# A minibinder for the helical face of a NifU domain

The binder covers a largely helical surface on a bacterial NIF system FeS cluster assembly NifU C-terminal domain-containing protein. Aliphatic side chains, a glycine and a tyrosine lie there among polar and charged residues.

Target sequence: MITNKKIINKVEAALDEIRPYLRTDGGDISLIEITDDYTVKVKLMGACETCHVSMMTLKNGVEVAVKNAVPKVKKVVEIGSLN

Starting minibinder, 78 residues: SLFAFLLHIFARILKGYSRREKRRIMRRAYRRARRQQRRTGRPEVEVELTDKRGRSYAFMFSSLRAFRRLMREFLRRQ

Structure prediction before any mutation:
């Protein structure tokens, strides 16, 4: 797990830039962790989680934002329910 | 909204291209999606864009019309 605050802050800033678009539909996104191989794990929350056609598109859009901020990132994955 | 989100994301992918280049890229993507719809006979279309670094991103639209609507608004804002 990456603990470098500089990298974490850049990823969080990228997520913050897209949150307004998600919150318009009652959604949100949380950073769960960044793995040592630079996989960014996120959790998508809120009303739009049932839009299965949108999940691939939403995840890929988040990946654009994250990779622009931190080019070392290999991919973004969405974590389902943790309970 | 998803529409506004995708407008924002497409702007990031195509950052650094000229207005003319952005039009060419989006027009090509539309033609590819139209051919895909004709071939599959399904309403959904997958659109792929490649940024200046060579990274490709795929997006699923519920219809060709939905993608055309996004493309039109994206190009209007350029």
């Amino acid at each position: 797990m990456i603990t470098n605050k500089k990298i974490i802050n850049k990823v969080e800033a990228a997520l913050d830039e897209i949150r307004p678009y998600l919150r318009t539909d009652g959604g949100d996104i949380s950073l769960i962790e960044i793995t040592d191989d630079y996989t960014v794990k996120v959790k998508l929350m809120g009303a739009c989680e049932t839009c299965h056609v949108s999940m691939m598109t939403l995840k890929n859009g988040v990946e654009v934002a994250v990779k622009n901020a931190v080019p070392k990132v290999k991919k973004v994955v969405e974590i389902g329910s943790l309970n | 909204s998803l529409f506004a989100f995708l407008l924002h994301i497409f702007a990031r992918i195509l950052k650094g291209y000229s207005r003319r280049e952005k039009r060419r890229i989006m027009r090509r993507a539309y033609r590819r999606a139209r051919r895909q719809q004709r071939r599959t006979g399904r309403p959904e279309v997958e659109v792929e864009l490649t940024d200046k670094r060579g990274r490709s991103y795929a997006f699923m639209f519920s219809s060709l019309r939905a993608f055309r609507r996004l493309m039109r608004e994206f190009l209007r804002r350029q």

The binder's first helix lies against target Ile18 and Tyr21 and the stretch from Thr57 to Ala65. Its second strand runs alongside, making backbone hydrogen bonds to target Thr57 and Asn60. Every structure here is modelled, and every effect on binding is judged from the predicted interface rather than measured. Each candidate carries one edit to the baseline, the best design up to that point.

## The periphery and the N-terminus

Arg32→Lys changes a residue in the binder's second helix that has no consistent contact with the target. The candidate scores level with the baseline and is not kept. Lysine also stays clear of the target, as expected for a conservative swap away from the interface, although binder Tyr57 loses its contact with target Lys67.

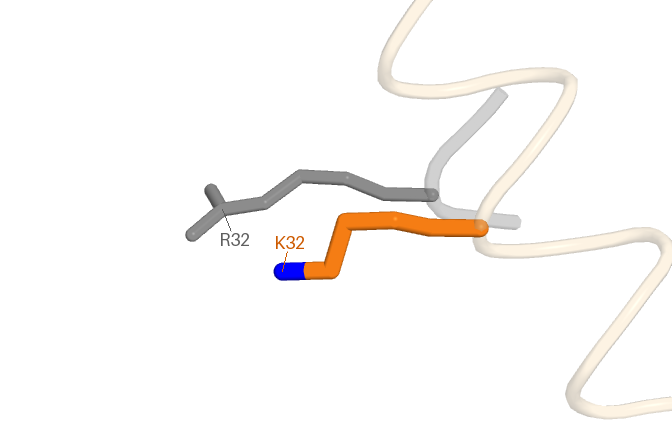
Arg32→Lys, with the old side chain gray and the new one orange; target residues, blue in close-ups, are too distant to be drawn here. Throughout, dashed lines are the polar contacts of just the one model drawn; the text follows the consensus of the predictions, so the two can differ.

Ser1→Ala alters the binder's first residue, whose backbone hydrogen-bonds to that of target Tyr21. This one scores below the baseline. Alanine rests against target Thr24 and Asp25 instead, and those contacts apparently do not repay the lost hydrogen bond.

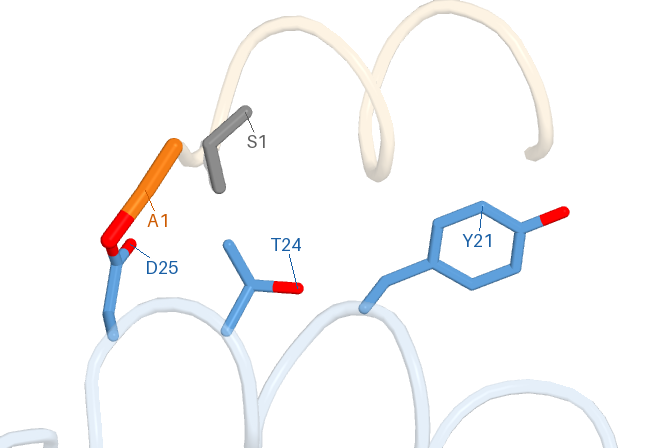
Ser1→Ala with target Tyr21, Thr24 and Asp25.

## Along the target helix from Thr57 to Asn68

On the second strand, Tyr57→Leu replaces a ring that lies across target Glu63, Val64 and Lys67. The result scores far below the baseline. Leucine touches target Asn60 and Val64, while binder Arg55 now sits near the like charge of target Lys67. The shorter side chain probably cannot cover the surface that the ring spans.

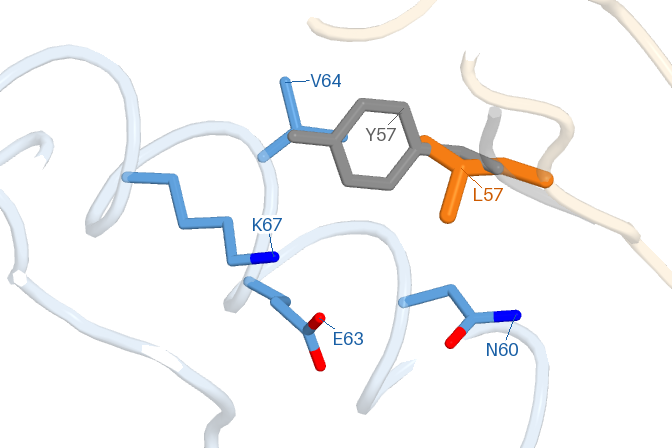
Tyr57→Leu beside target Asn60, Glu63, Val64 and Lys67.

Leu6→Tyr puts an aromatic ring where the first helix meets target Thr57. It scores far below the baseline, and the binder can no longer be placed reliably. There are no trustworthy new contacts to read, but tyrosine may be too bulky for this space.

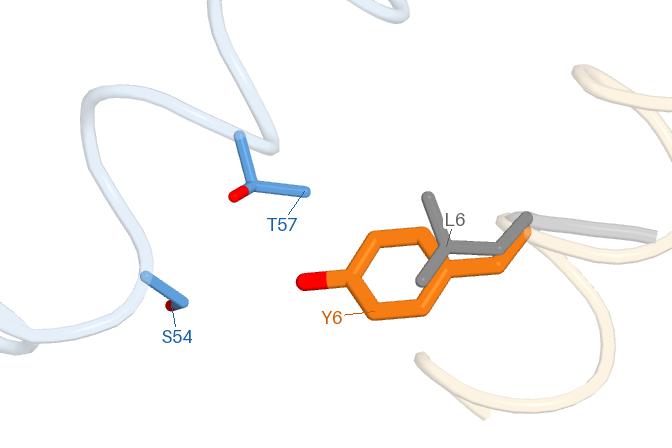
Leu6→Tyr near target Ser54 and Thr57.

Ile9→Leu moves the branch point of a side chain seated against target Gly61 and Val64. The candidate falls far below the baseline, with no dependable binding geometry. Since the two residues are isomers, shape is the likely issue: a glycine lets helices approach closely, leaving little slack.

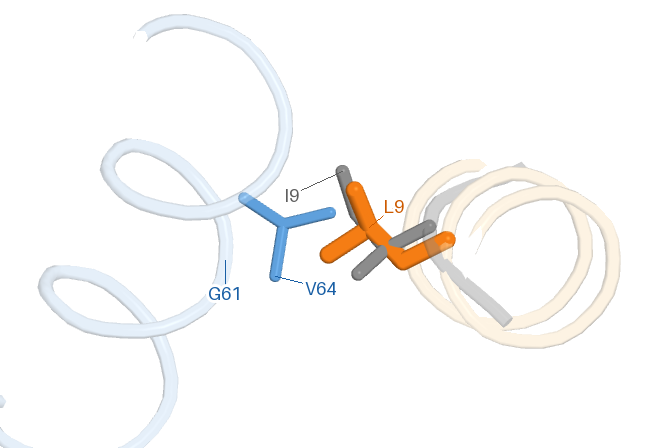
Ile9→Leu opposite target Gly61 and Val64.

Arg12→Phe, further along the first helix, replaces a residue that forms a salt bridge with target Glu17 and leans on Ala65. It scores above the baseline and is carried forward. The ring contacts target Val64, Ala65 and Asn68, suggesting that nonpolar cover is worth more here than the salt bridge. Elsewhere, binder Ala58 picks up target Met56, while target Lys67 loses its contact with binder Tyr57 and has the positive charge of binder Arg55 close by.

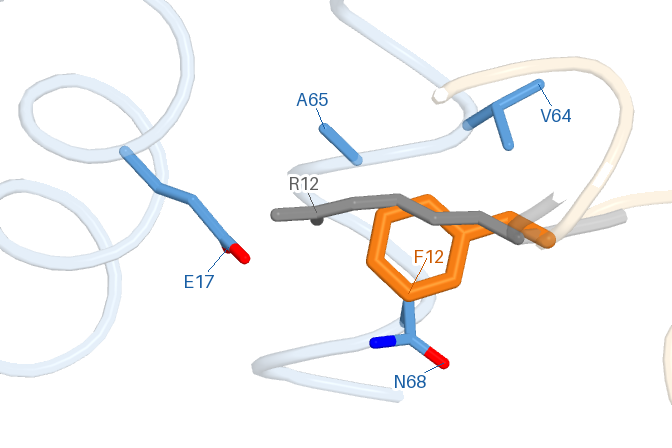
Arg12→Phe among target Glu17, Val64, Ala65 and Asn68.

## The pocket beside target Ile18

Phe5→Ile takes a first-helix ring from among target Ile18, Tyr21, Leu58 and Gly61. Against the new baseline it scores far lower, and the prediction settles on no convincing complex. Isoleucine is presumably too short to bridge the target helices that line this pocket.

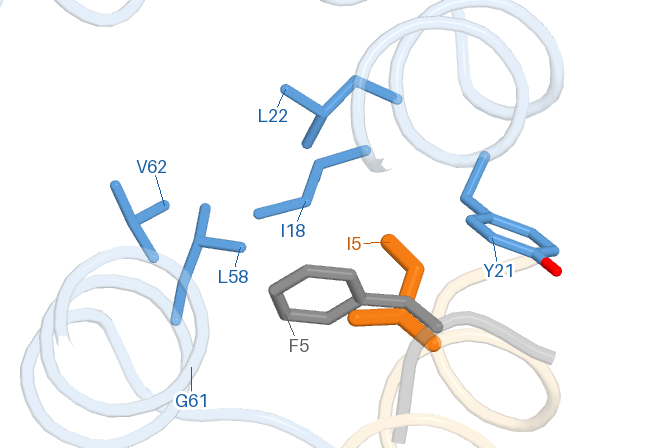
Phe5→Ile with target Ile18, Tyr21, Leu22, Leu58, Gly61 and Val62.

## The binder's second strand

Arg55→Leu removes the positive charge that sits near target Lys67. The candidate scores about even with the baseline, so arginine stays. Leucine only grazes Lys67, and any relief from repulsion may be offset by placing a greasy side chain in polar surroundings.

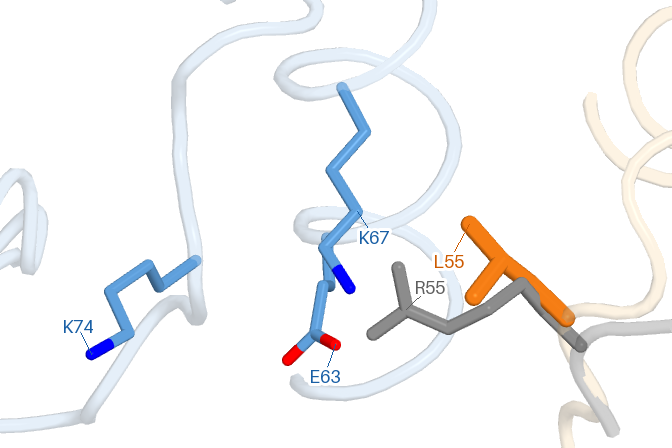
Arg55→Leu near target Glu63, Lys67 and Lys74.

Phe59→Pro changes a strand residue lying against target Thr57 and Asn60. This scores far below the baseline and leaves the binder's position uncertain. Proline lacks both the aromatic ring and a backbone NH, and it probably distorts the strand where binder Ala58 and Met60 hydrogen-bond to the target.

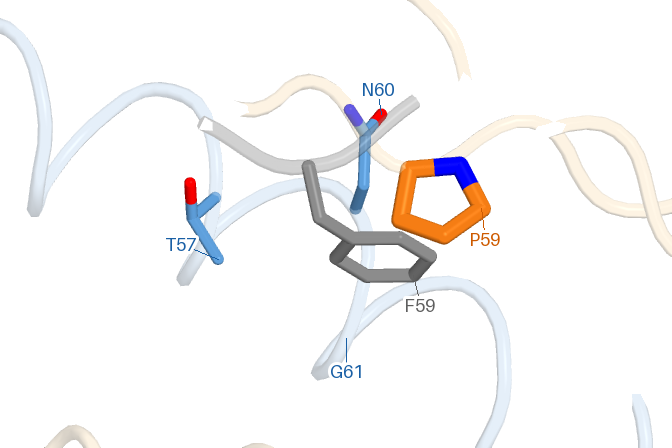
Phe59→Pro beside target Thr57, Asn60 and Gly61.

## The two ends of the first helix

Ala4→Thr enlarges a small side chain that touches target Tyr21. The candidate comes in far below the baseline. Threonine still touches Tyr21, so the contacts do not explain the drop. One possibility is that its β-branch sits poorly in the helix.

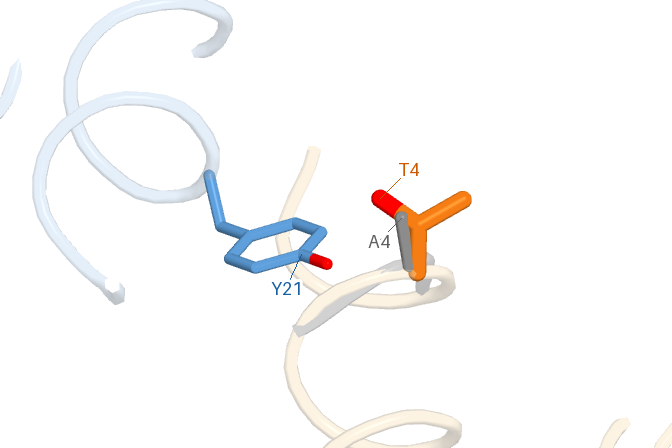
Ala4→Thr against target Tyr21.

At the other end, Ile13→Tyr replaces an aliphatic neighbor of target Val64. It too scores far below the baseline. Tyrosine keeps the Val64 contact, and binder Tyr57 gains a hydrogen bond to target Lys67. Neither accounts for the loss, though the larger ring may fit awkwardly.

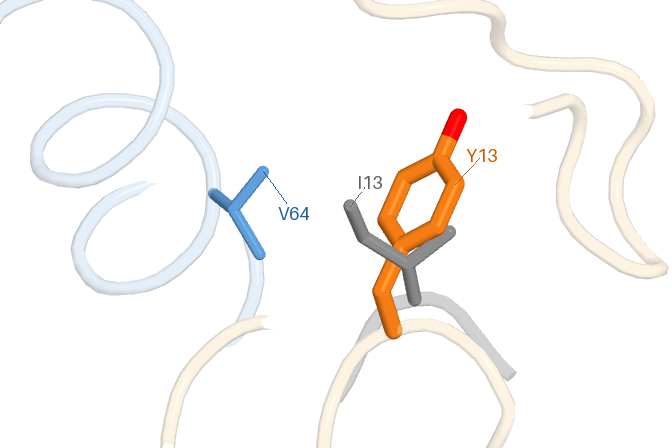
Ile13→Tyr next to target Val64.

## The rim around target Lys67 and Asn68

Arg55→Asn puts a short, neutral amide in place of the charge near target Lys67. This candidate scores above the baseline and takes its place. Asparagine makes only glancing contact with Lys67, just as leucine did, so charge removal alone is not the explanation. A small polar group may simply suit this edge better.

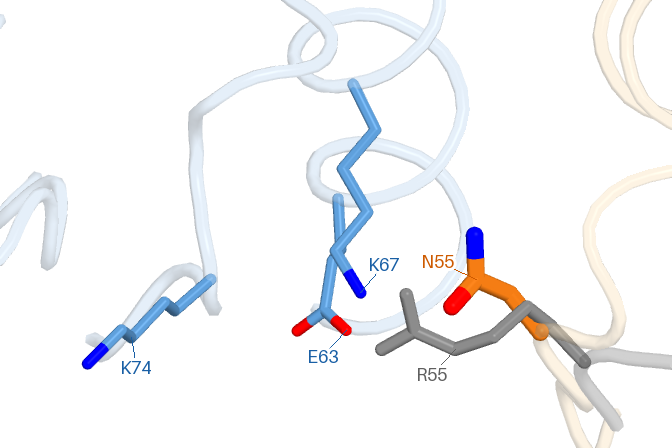
Arg55→Asn with target Glu63, Lys67 and Lys74.

Phe12→Leu trims the side chain covering target Val64, Ala65 and Asn68. It scores above the baseline, and Leu12 goes forward together with Asn55. Leucine keeps Val64 and Ala65 but lets go of Asn68. The useful contact seems to be with the nonpolar pair, which leucine can cover while also favoring a helix.

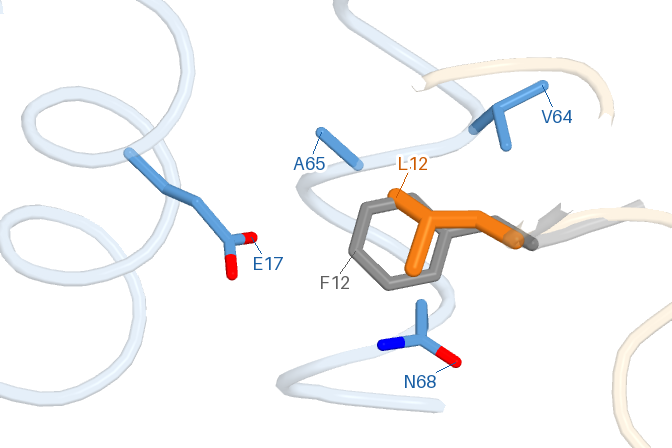
Phe12→Leu among target Glu17, Val64, Ala65 and Asn68.

Arg53→Glu reverses the charge of a binder loop residue that hydrogen-bonds to the backbone of target Lys67. The score is essentially unchanged, and the baseline keeps arginine. Glutamate finds no lasting partner, but binder Leu2 gains a backbone hydrogen bond to target Asp25, and binder Leu12 and Ala58 reach target Asn68 and Met56, respectively. The loop's bond appears either dispensable or compensated.

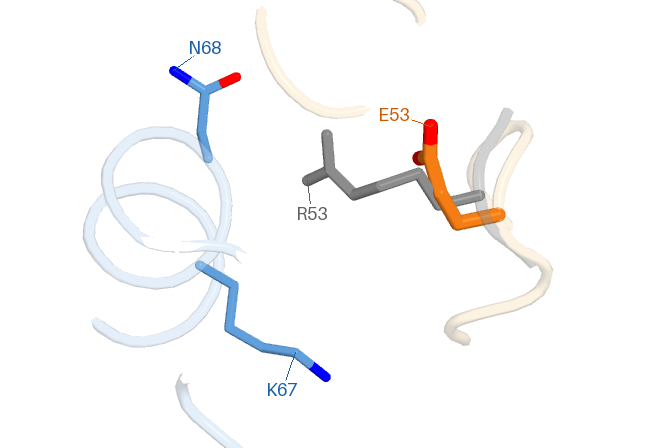
Arg53→Glu near target Lys67 and Asn68.

## Around target Tyr21

Ala4→Tyr swaps the methyl group touching target Tyr21 for a large ring. The candidate scores on a par with the baseline and is not adopted. Tyrosine still meets Tyr21, and binder Ala58 gains contact with target Met56. There is evidently room here, which suggests that threonine's problem is branching rather than size.

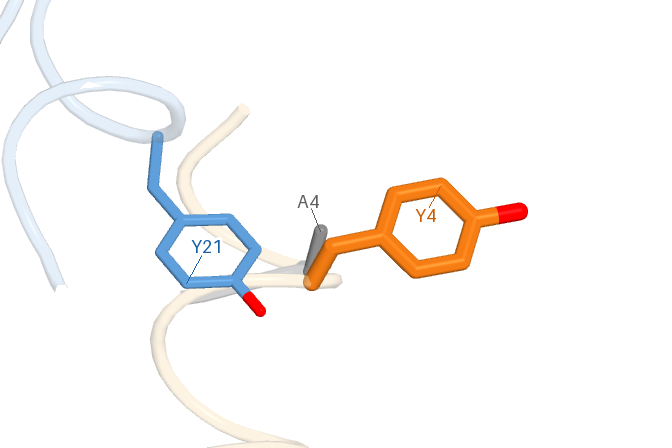
Ala4→Tyr against target Tyr21.

Phe5→Ile, now on the baseline carrying Leu12 and Asn55, again replaces the ring held among target Ile18, Tyr21, Leu58 and Gly61. Once more it scores far below the baseline. This time the contacts can be read: isoleucine reaches Ile18 and Tyr21 but neither Leu58 nor Gly61, and binder His8 gains a hydrogen bond to target Glu17. That supports the idea that the ring's job is to span the pocket.

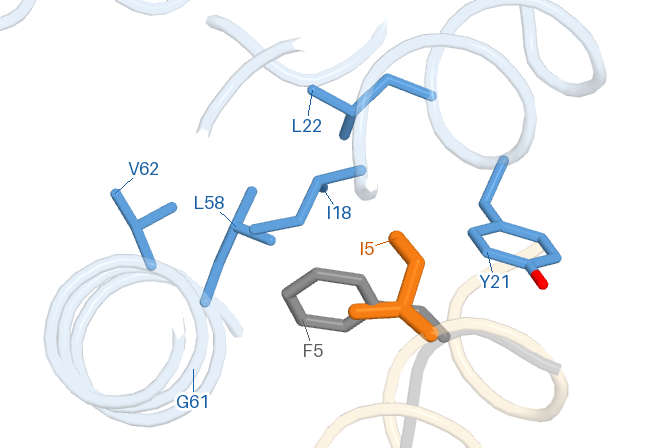
Phe5→Ile amid target Ile18, Tyr21, Leu22, Leu58, Gly61 and Val62.

## The interface as a whole

The best design carries Arg12→Leu, reached by way of phenylalanine, and Arg55→Asn. It scores far above the start, and its interface is predicted with confidence.

Final sequence: SLFAFLLHIFALILKGYSRREKRRIMRRAYRRARRQQRRTGRPEVEVELTDKRGNSYAFMFSSLRAFRRLMREFLRRQ

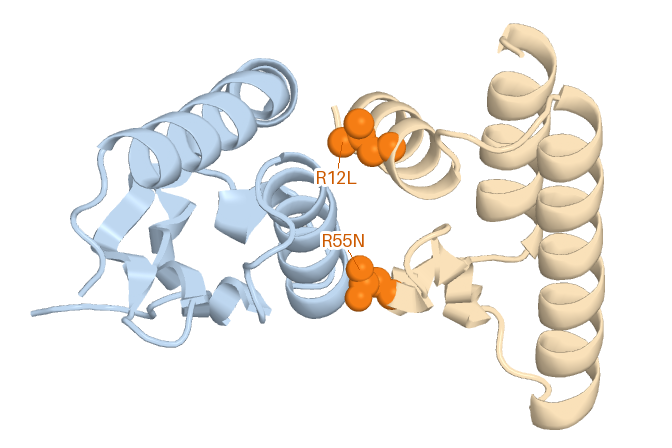
The final complex, with the target pale blue, the binder pale orange and the side chains that differ from the start as orange spheres.

The predictions favor a closely fitted nonpolar face on the binder's first helix: Phe5 spanning the pocket from target Ile18 to Leu58, Leu6 on target Thr57, Ile9 over target Gly61, and Ile13 against target Val64. At binder position 12, facing target Val64 and Ala65, they prefer leucine to phenylalanine and phenylalanine to arginine. On the binder's strand they favor the rings of Tyr57 and Phe59, a backbone able to hydrogen-bond to target Thr57 and Asn60, and a small, neutral, polar residue at position 55.

For predicted binding, the things to avoid are tyrosine at binder positions 6 and 13, shorter aliphatic side chains at 5 and 57, proline at 59, threonine at 4, and even leucine in place of isoleucine at 9. Binder position 4 accepts alanine or tyrosine, and the edits tried at 32 and 53 make little difference.